Designing a Minibinder for a Pseudoalteromonas Metal-Binding Protein

How does a small helical protein grip a surface made mostly of loops? This site on a metal-binding protein from Pseudoalteromonas mixes oily methionine, leucine and isoleucine side chains with charged groups and exposed backbone. A binder has to cover the oily parts without leaving polar atoms stranded, cut off from water and lacking a partner.

The target sequence, which may be a single domain of the protein, is: MRVFSKLIFSLTLFLSFFSNNSFAQSKTIELLVAKTPTCGCCTLWLDHLTSQNIKVEGKNFSHPQMSEIKSQYGIEARFRSCHTAVHADGFAFEGHVPAKFIKQFLQSPPENTIGLSVPAMPLGSPGMEIDERFQAYKVLLLKKDGSYEVFAEVNSYKEQF

The starting binder, 85 residues long, is: DLFDYYFSLLKEEMKKLDIKVSKEQLEEIKKLLKKFAERADQSDEAEEAAYRSFESMVEYLEVFKKKGASNDELINIIFEFLQNW

Predicted starting complex, target first:
């Protein structure tokens, strides 16, 4: 009776351990990146995402088509950059957004958000690296009502990782 | 007007960096700047973002000039920045 009770307790702990051990299917983030054919910094940004274990596919569009894509996702001119990445859940990532912040956003997307934007092309942002030059920039959280918040402030190259 | 503002700044920068443009290249630059200025004029935030983008382009040109970039490479940088915004 006592040995049987110890075996049941050990088996229960073992089963609890197995039950907590989820089937480990890696959920790779995948983005489709809309860009123009001539965008060199877009290609370097794709390399940054790949180096950070984000699966990417670049697709080329004309400038009018790029403008239509940005409008469809609600990305107003003031938030725009050279490329637009889209996720299957309907979120958009505009411009040279560091992979770190894409991952943070997708773990817990705030309600009523479009996604993230780094407007323009700040020097030193991923894909815009040139020597030791760095322009501090903000990662913006774009809301569906047209407002925005600061998601992160990036004051140095190191803070992007 | 924002076109005249940015065109004056770009001309000044091209002169400073000794960037030589053909008549055809200058007309293309004007065309791209007009679209750039139209986007910038849509809101105060768009105007700020356009200004930051233009400053990034200027910094890029200056660094590449110091590194010995050719005249054509510098002009291609201008085209790339203005087209992709």
């Amino acid at each position: 009776m006592r040995v049987f009770s110890k075996l049941i307790f050990s088996l229960t702990l073992f089963l609890s351990f197995f039950s907590n051990n989820s089937f480990a299917q890696s959920k790779t983030i995948e983005l489709l990146v809309a860009k123009t054919p001539t965008c060199g910094c877009c290609t370097l940004w794709l390399d940054h995402l790949t180096s950070q274990n984000i699966k990417v596919e670049g697709k080329n569009f004309s400038h009018p088509q790029m403008s239509e894509i940005k409008s469809q996702y609600g990305i107003e001119a003031r938030f725009r950059s050279c490329h637009t990445a889209v996720h299957a859940d309907g979120f958009a990532f505009e411009g040279h957004v560091p992979a770190k912040f894409i991952k943070q956003f997708l773990q817990s997307p705030p309600e009523n958000t479009i996604g993230l934007s780094v407007p323009a092309m700040p020097l030193g942002s991923p894909g815009m690296e040139i020597d030791e030059r760095f322009q501090a920039y903000k990662v913006l959280l774009l809301k569906k009502d047209g407002s925005y918040e600061v998601f992160a402030e990036v004051n140095s190259y190191k803070e992007q990782f | 007007d924002l076109f005249d503002y940015y065109f004056s700044l770009l001309k000044e920068e091209m002169k400073k960096l000794d960037i030589k443009v053909s008549k055809e290249q200058l007309e293309e630059i004007k065309k791209l700047l007009k679209k750039f200025a139209e986007r910038a004029d849509q809101s105060d935030e768009a105007e700020e973002a356009a200004y930051r983008s233009f400053e990034s382009m200027v910094e890029y040109l200056e660094v590449f000039k110091k590194k010995g970039a050719s005249n054509d490479e510098l002009i291609n940088i201008i085209f790339e920045f203005l087209q992709n915004w």

Every structure and every statement about binding here comes from computation, with no experimental measurement behind it. Each candidate makes one or two replacements in the binder and is compared with the parent sequence, meaning the best design up to that point.

1. Q: What does Y60D, in the binder's third helix, do to the interaction? A: The candidate is predicted to bind far more weakly. In the parent sequence, Y60 rests against target M128 and I130, but with aspartate there the binder has no reliably modelled placement. A short, charged side chain is probably a poor cover for these two hydrophobic residues. Tyrosine stays.

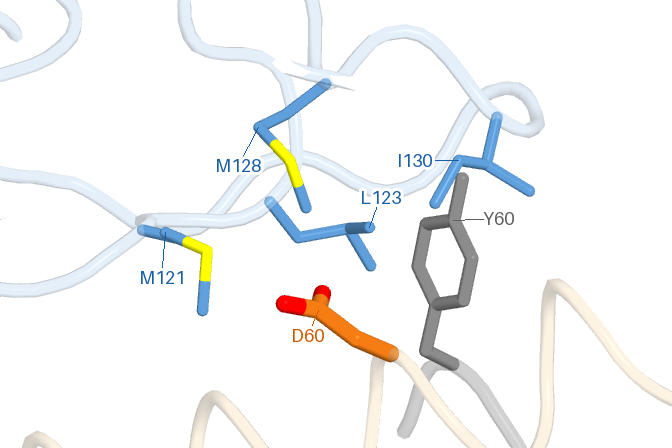
Y60D beside target M121, L123, M128 and I130, with the old side chain in gray, the new one in orange and target residues in blue. Each close-up shows one of several predicted models, with close polar atoms joined by dashes; some don't hold up in repeat predictions, and the text doesn't count them.

2. Q: How does E80L, in the fourth helix, fare? A: The modelled interaction gets weaker. E80 only grazes target T38 and C39, yet the leucine version cannot be positioned on the target with confidence. Such light contacts do not explain the loss, although this spot may suit a side chain that can accept hydrogen bonds. The replacement is dropped.

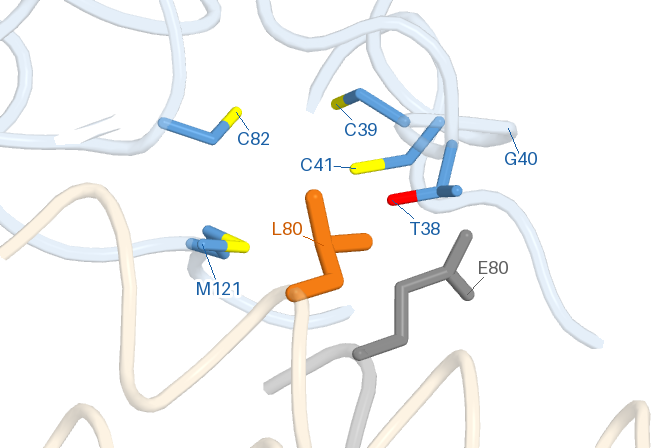
E80L with target T38, C39, G40, C41, C82 and M121.

3. Q: What follows from R39A in the second helix? A: Predicted binding is about the same. Arginine and alanine both just brush target A77, and a new contact between binder N84 and target K70 brings no net benefit. The long, positive side chain seems to contribute little, and the parent sequence is unchanged.

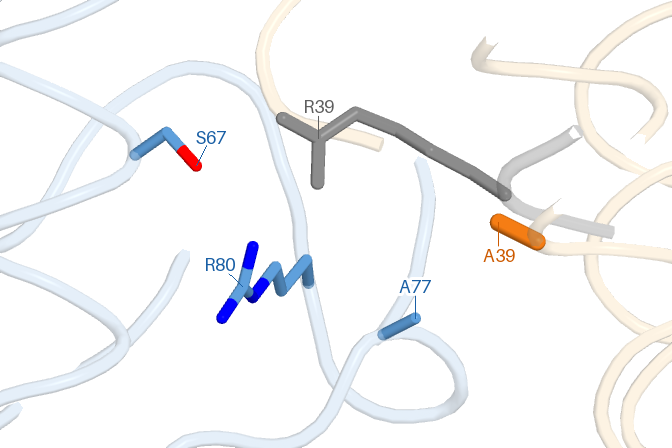
R39A near target S67, A77 and R80.

4. Q: What is the effect of A49N in the third helix? A: This candidate is predicted to bind more tightly. Alanine makes only glancing contact with target P119 and A120, whereas asparagine forms a hydrogen bond to the backbone of target R78. Its amide appears to have the reach and polarity to pair with a main-chain group that a methyl cannot satisfy. A49N enters the parent sequence.

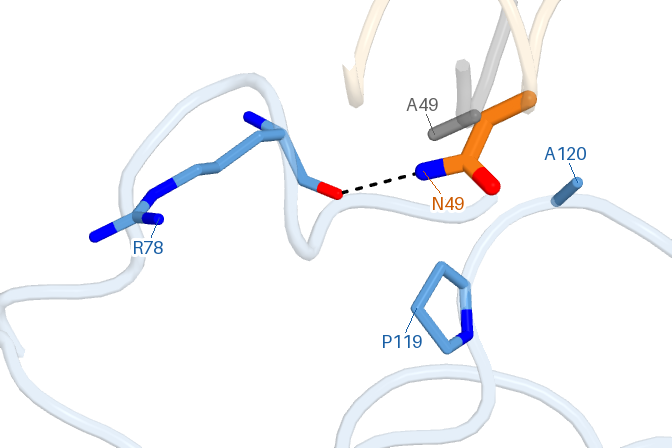
A49N among target R78, P119 and A120.

5. Q: How does the interface respond to F81R in the fourth helix? A: The result is a predicted loss. Phenylalanine lies against both target M121 and M128, while arginine keeps only M121. Binder E55 picks up a hydrogen bond to target Q135, but the candidate still falls short. Flexible methionines mould well around a nonpolar ring, and a charged group is likely a poorer neighbour for them. F81 is retained.

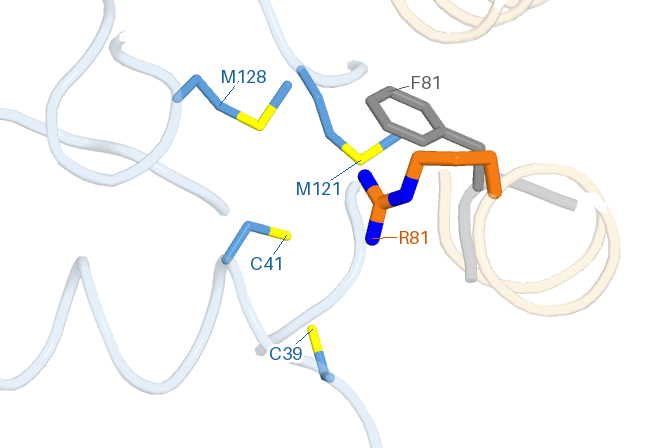
F81R with target C39, C41, M121 and M128.

6. Q: Does K66S, in the third helix, make a difference? A: The modelled interaction is essentially unchanged. Neither lysine nor serine holds a lasting contact with the target, so the change in length and charge presumably has little to act on. The parent sequence keeps its lysine.

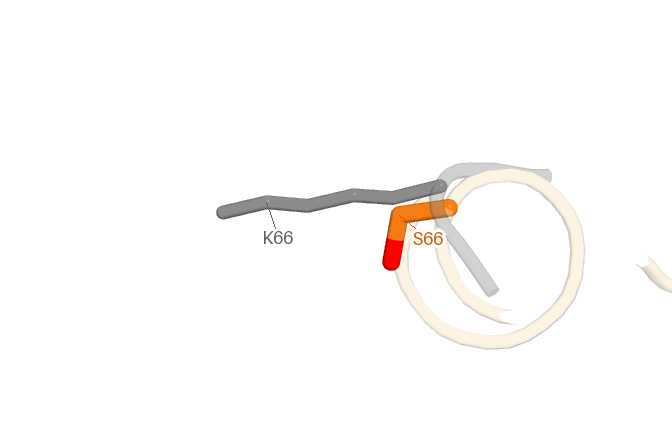
K66S, with no target residue near enough to be drawn.

7. Q: What happens with Q83A, toward the end of the fourth helix? A: Predicted binding holds level. Q83 sits against target H63 and also hydrogen-bonds to it through the binder's backbone. Alanine preserves the packing without that bond, which suggests that neither the bond nor the glutamine amide is essential. The replacement is not carried forward.

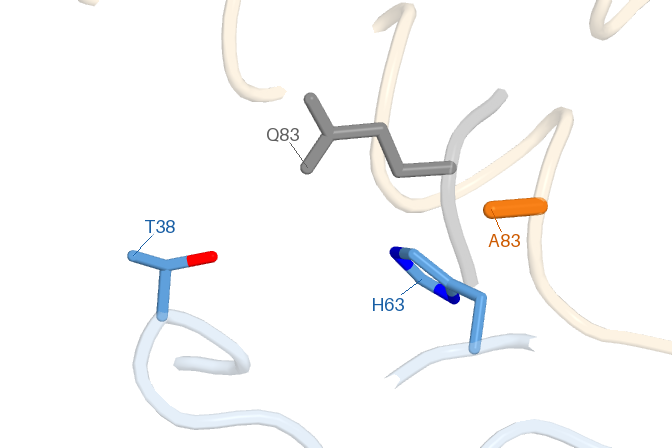
Q83A near target T38 and H63.

8. Q: What comes of E45R, a charge reversal in the third helix? A: It is expected to hurt. E45 packs against target R78 and forms a salt bridge with it. Arginine still touches R78 and also reaches target Y148, but the salt bridge is gone and two positive groups are now neighbours. That probably outweighs the contacts binder N49 gains with target A77, P119 and A120. Glutamate stays.

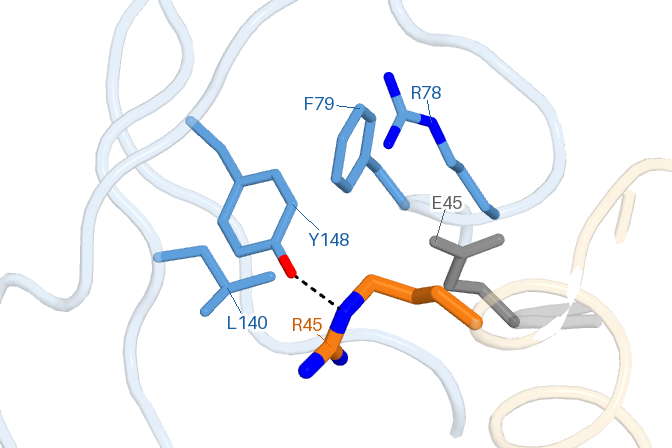
E45R alongside target R78, F79, L140 and Y148.

9. Q: How does S53T+S56A, a pair about one turn apart in the third helix, compare? A: The modelled interaction gets stronger. Threonine at 53 skims target A120 and M121, just as serine does. Alanine at 56 gives up serine's hydrogen bond to the backbone of target M121 but still packs against target L123. Elsewhere, binder N49 settles against target A120, and binder E55 hydrogen-bonds to target Q135. A less polar face may suit this hydrophobic stretch, and alanine favors a helix, but neither replacement can be credited alone. Both join the parent sequence.

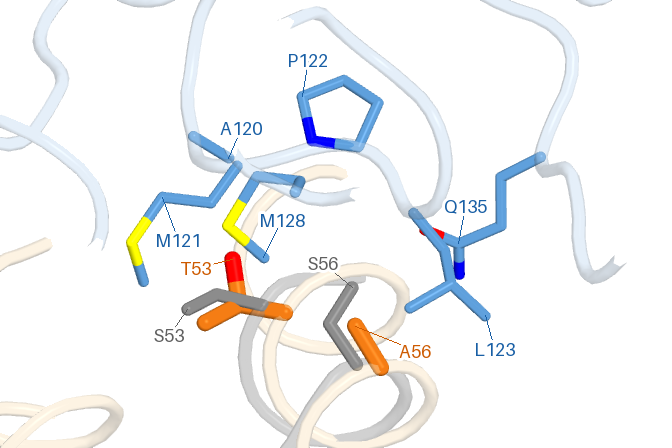
S53T+S56A facing target A120, M121, P122, L123, M128 and Q135.

10. Q: What does E55L+F81Y do, with one replacement in the third helix and one in the fourth? A: Predicted binding is much weaker. Leucine loses the hydrogen bond from E55 to target Q135, and tyrosine at 81 touches target M121 but no longer M128. Binder A56 also loses contact with target L123, and binder Y60 and E80 lose their hydrogen bonds to the backbone of target M128 and G40, respectively. New contacts with target R78, A120 and T38 do not compensate. The added hydroxyl may unsettle the packing around the methionines, though the leucine could share the blame. Neither is kept.

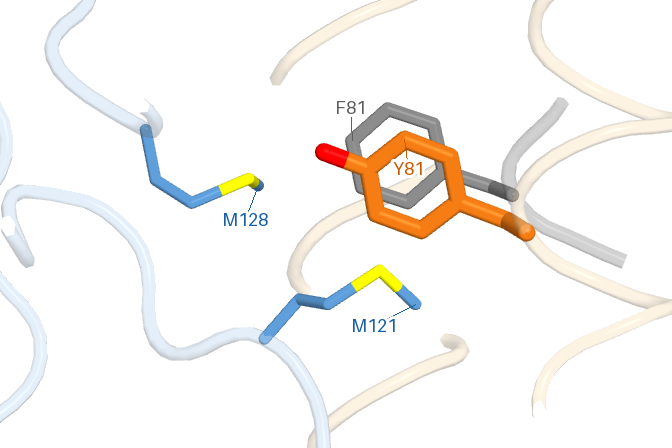
F81Y next to target M121 and M128.

11. Q: Where does A46T, in the third helix, leave the design? A: It brings a predicted gain. In the parent sequence alanine scarcely reaches target R78, while threonine packs against both target A77 and R78. The slightly larger, branched side chain seems to fill spare room. The gain comes even though binder E55 loses its hydrogen bond to target Q135, so that bond looks dispensable. A46T is carried forward.

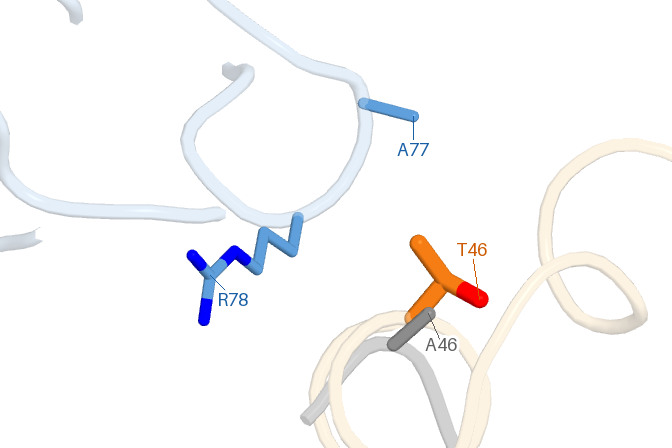
A46T beside target A77 and R78.

12. Q: What is the result of E24K+Y60M, in the second and third helices? A: Predicted binding hardly moves. Position 24 has no persistent target contact with either side chain. Y60 now covers target L123, M128 and I130 and hydrogen-bonds to the M128 backbone, whereas methionine retains only the contact with I130. Set beside Y60D, this suggests that hydrophobic bulk matters more here than the ring or its hydroxyl, although E24K could mask a small effect. The parent sequence stands.

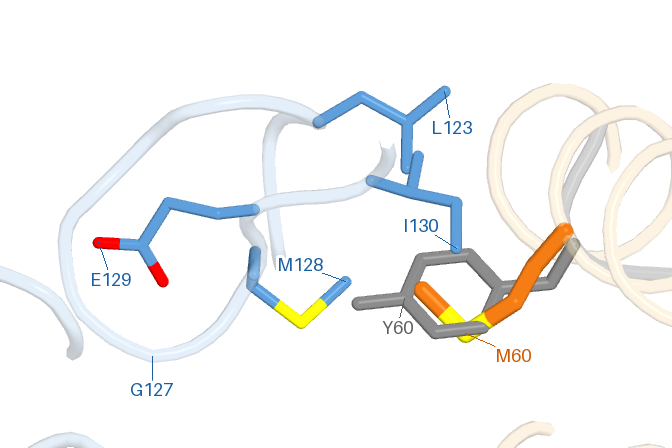
Y60M with target L123, G127, M128, E129 and I130.

13. Q: How does K35R, in the second helix, turn out? A: There is no clear predicted gain or loss. Lysine makes no stable contact with the target, and arginine merely grazes target H63. With the charge preserved and so little new contact, the swap plausibly has little to offer. It is not adopted.

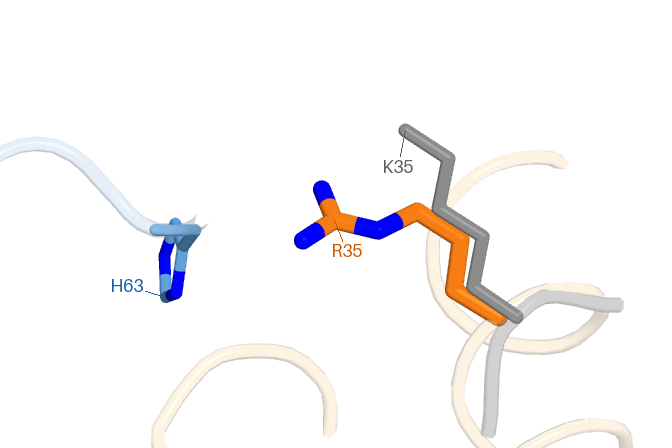
K35R near target H63.

14. Q: What does F64K, in the third helix, mean for the complex? A: The candidate is predicted to bind about as tightly as the parent sequence. Both side chains lean on target I130, lysine presumably through the hydrocarbon part of its chain. Binder Y60 loses its packing with target L123 and M128 and its hydrogen bond to the M128 backbone, at no evident cost, so those particular contacts may again be expendable. F64 remains.

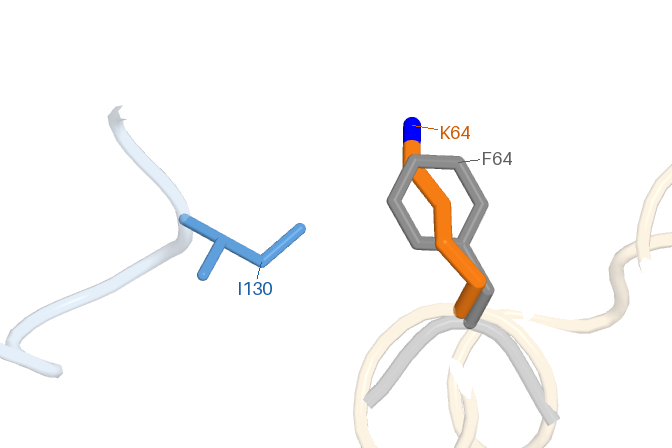
F64K beside target I130.

15. Q: How does E55N+F81W, spanning the third and fourth helices, perform? A: The modelled interaction weakens. E55 lightly touches target Q135, and the shorter asparagine has no consistent target contact. Tryptophan at 81 still meets target M121 and M128, but binder R52 loses its backbone hydrogen bond to target Q135. The larger ring may nudge the binder out of position, though its effect cannot be separated from that of E55N. Both replacements are dropped.

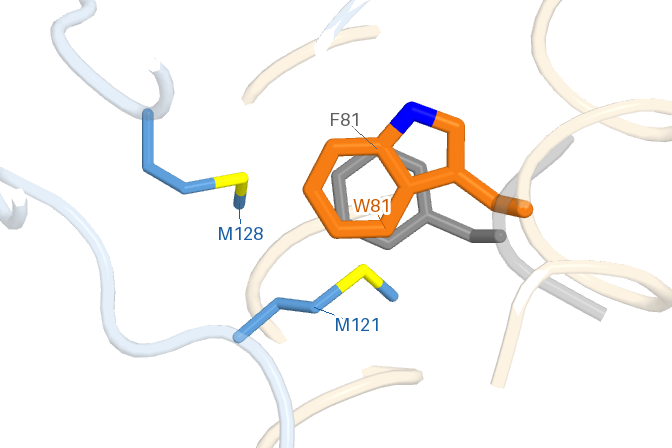
F81W with target M121 and M128.

The best design is candidate 11, which carries A46T+A49N+S53T+S56A, all in the third helix. It is predicted to bind far more tightly than the starting binder, and its interface is modelled with confidence.

Its sequence is: DLFDYYFSLLKEEMKKLDIKVSKEQLEEIKKLLKKFAERADQSDETEENAYRTFEAMVEYLEVFKKKGASNDELINIIFEFLQNW

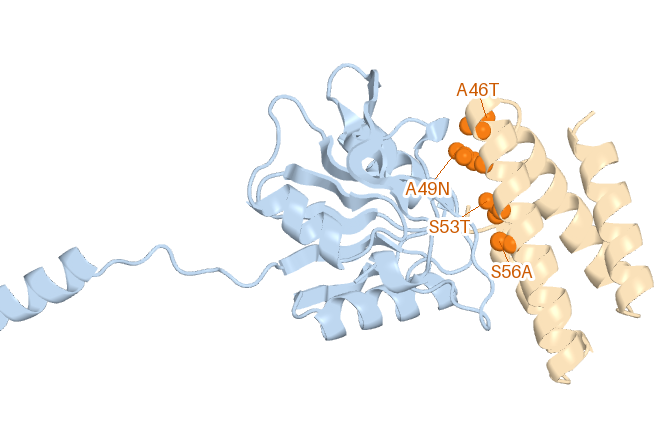
The whole final complex, with the target in pale blue, the binder in pale orange and the side chains that differ from the start as orange spheres.

What, then, does this target want? The predictions favor a third helix that begins by meeting target R78 in three ways: an acidic side chain at binder position 45 for the salt bridge, a compact threonine at 46 for packing, and asparagine at 49 for a hydrogen bond to the backbone. Further along, they favor T53 and A56, tested only together, facing the target's stretch from A120 to L123.

Over the target's hydrophobic patch, the predictions favor a bulky, largely nonpolar side chain at binder position 60, with tyrosine and methionine faring similarly. Phenylalanine is the best residue tried at 81, against target M121 and M128, although tyrosine and tryptophan appear only alongside replacements at 55. Binder E80, which hydrogen-bonds to the backbone of target G40, is also worth keeping.

Other modelled contacts go untested by replacement. Binder E59 and K67 form salt bridges with target R133 and D131, binder R52 hydrogen-bonds to target Q135 and A136, and binder V63 packs against target I130 and R133. At the binder's tail, N84 and W85 hydrogen-bond to the backbone of target C82 and R80, respectively.

Binder positions 24, 35, 39, 64, 66 and 83 appear to tolerate the replacements tried. The predictions argue against aspartate at 60, arginine at 45 or 81, leucine at 80, and the pairs E55L+F81Y and E55N+F81W.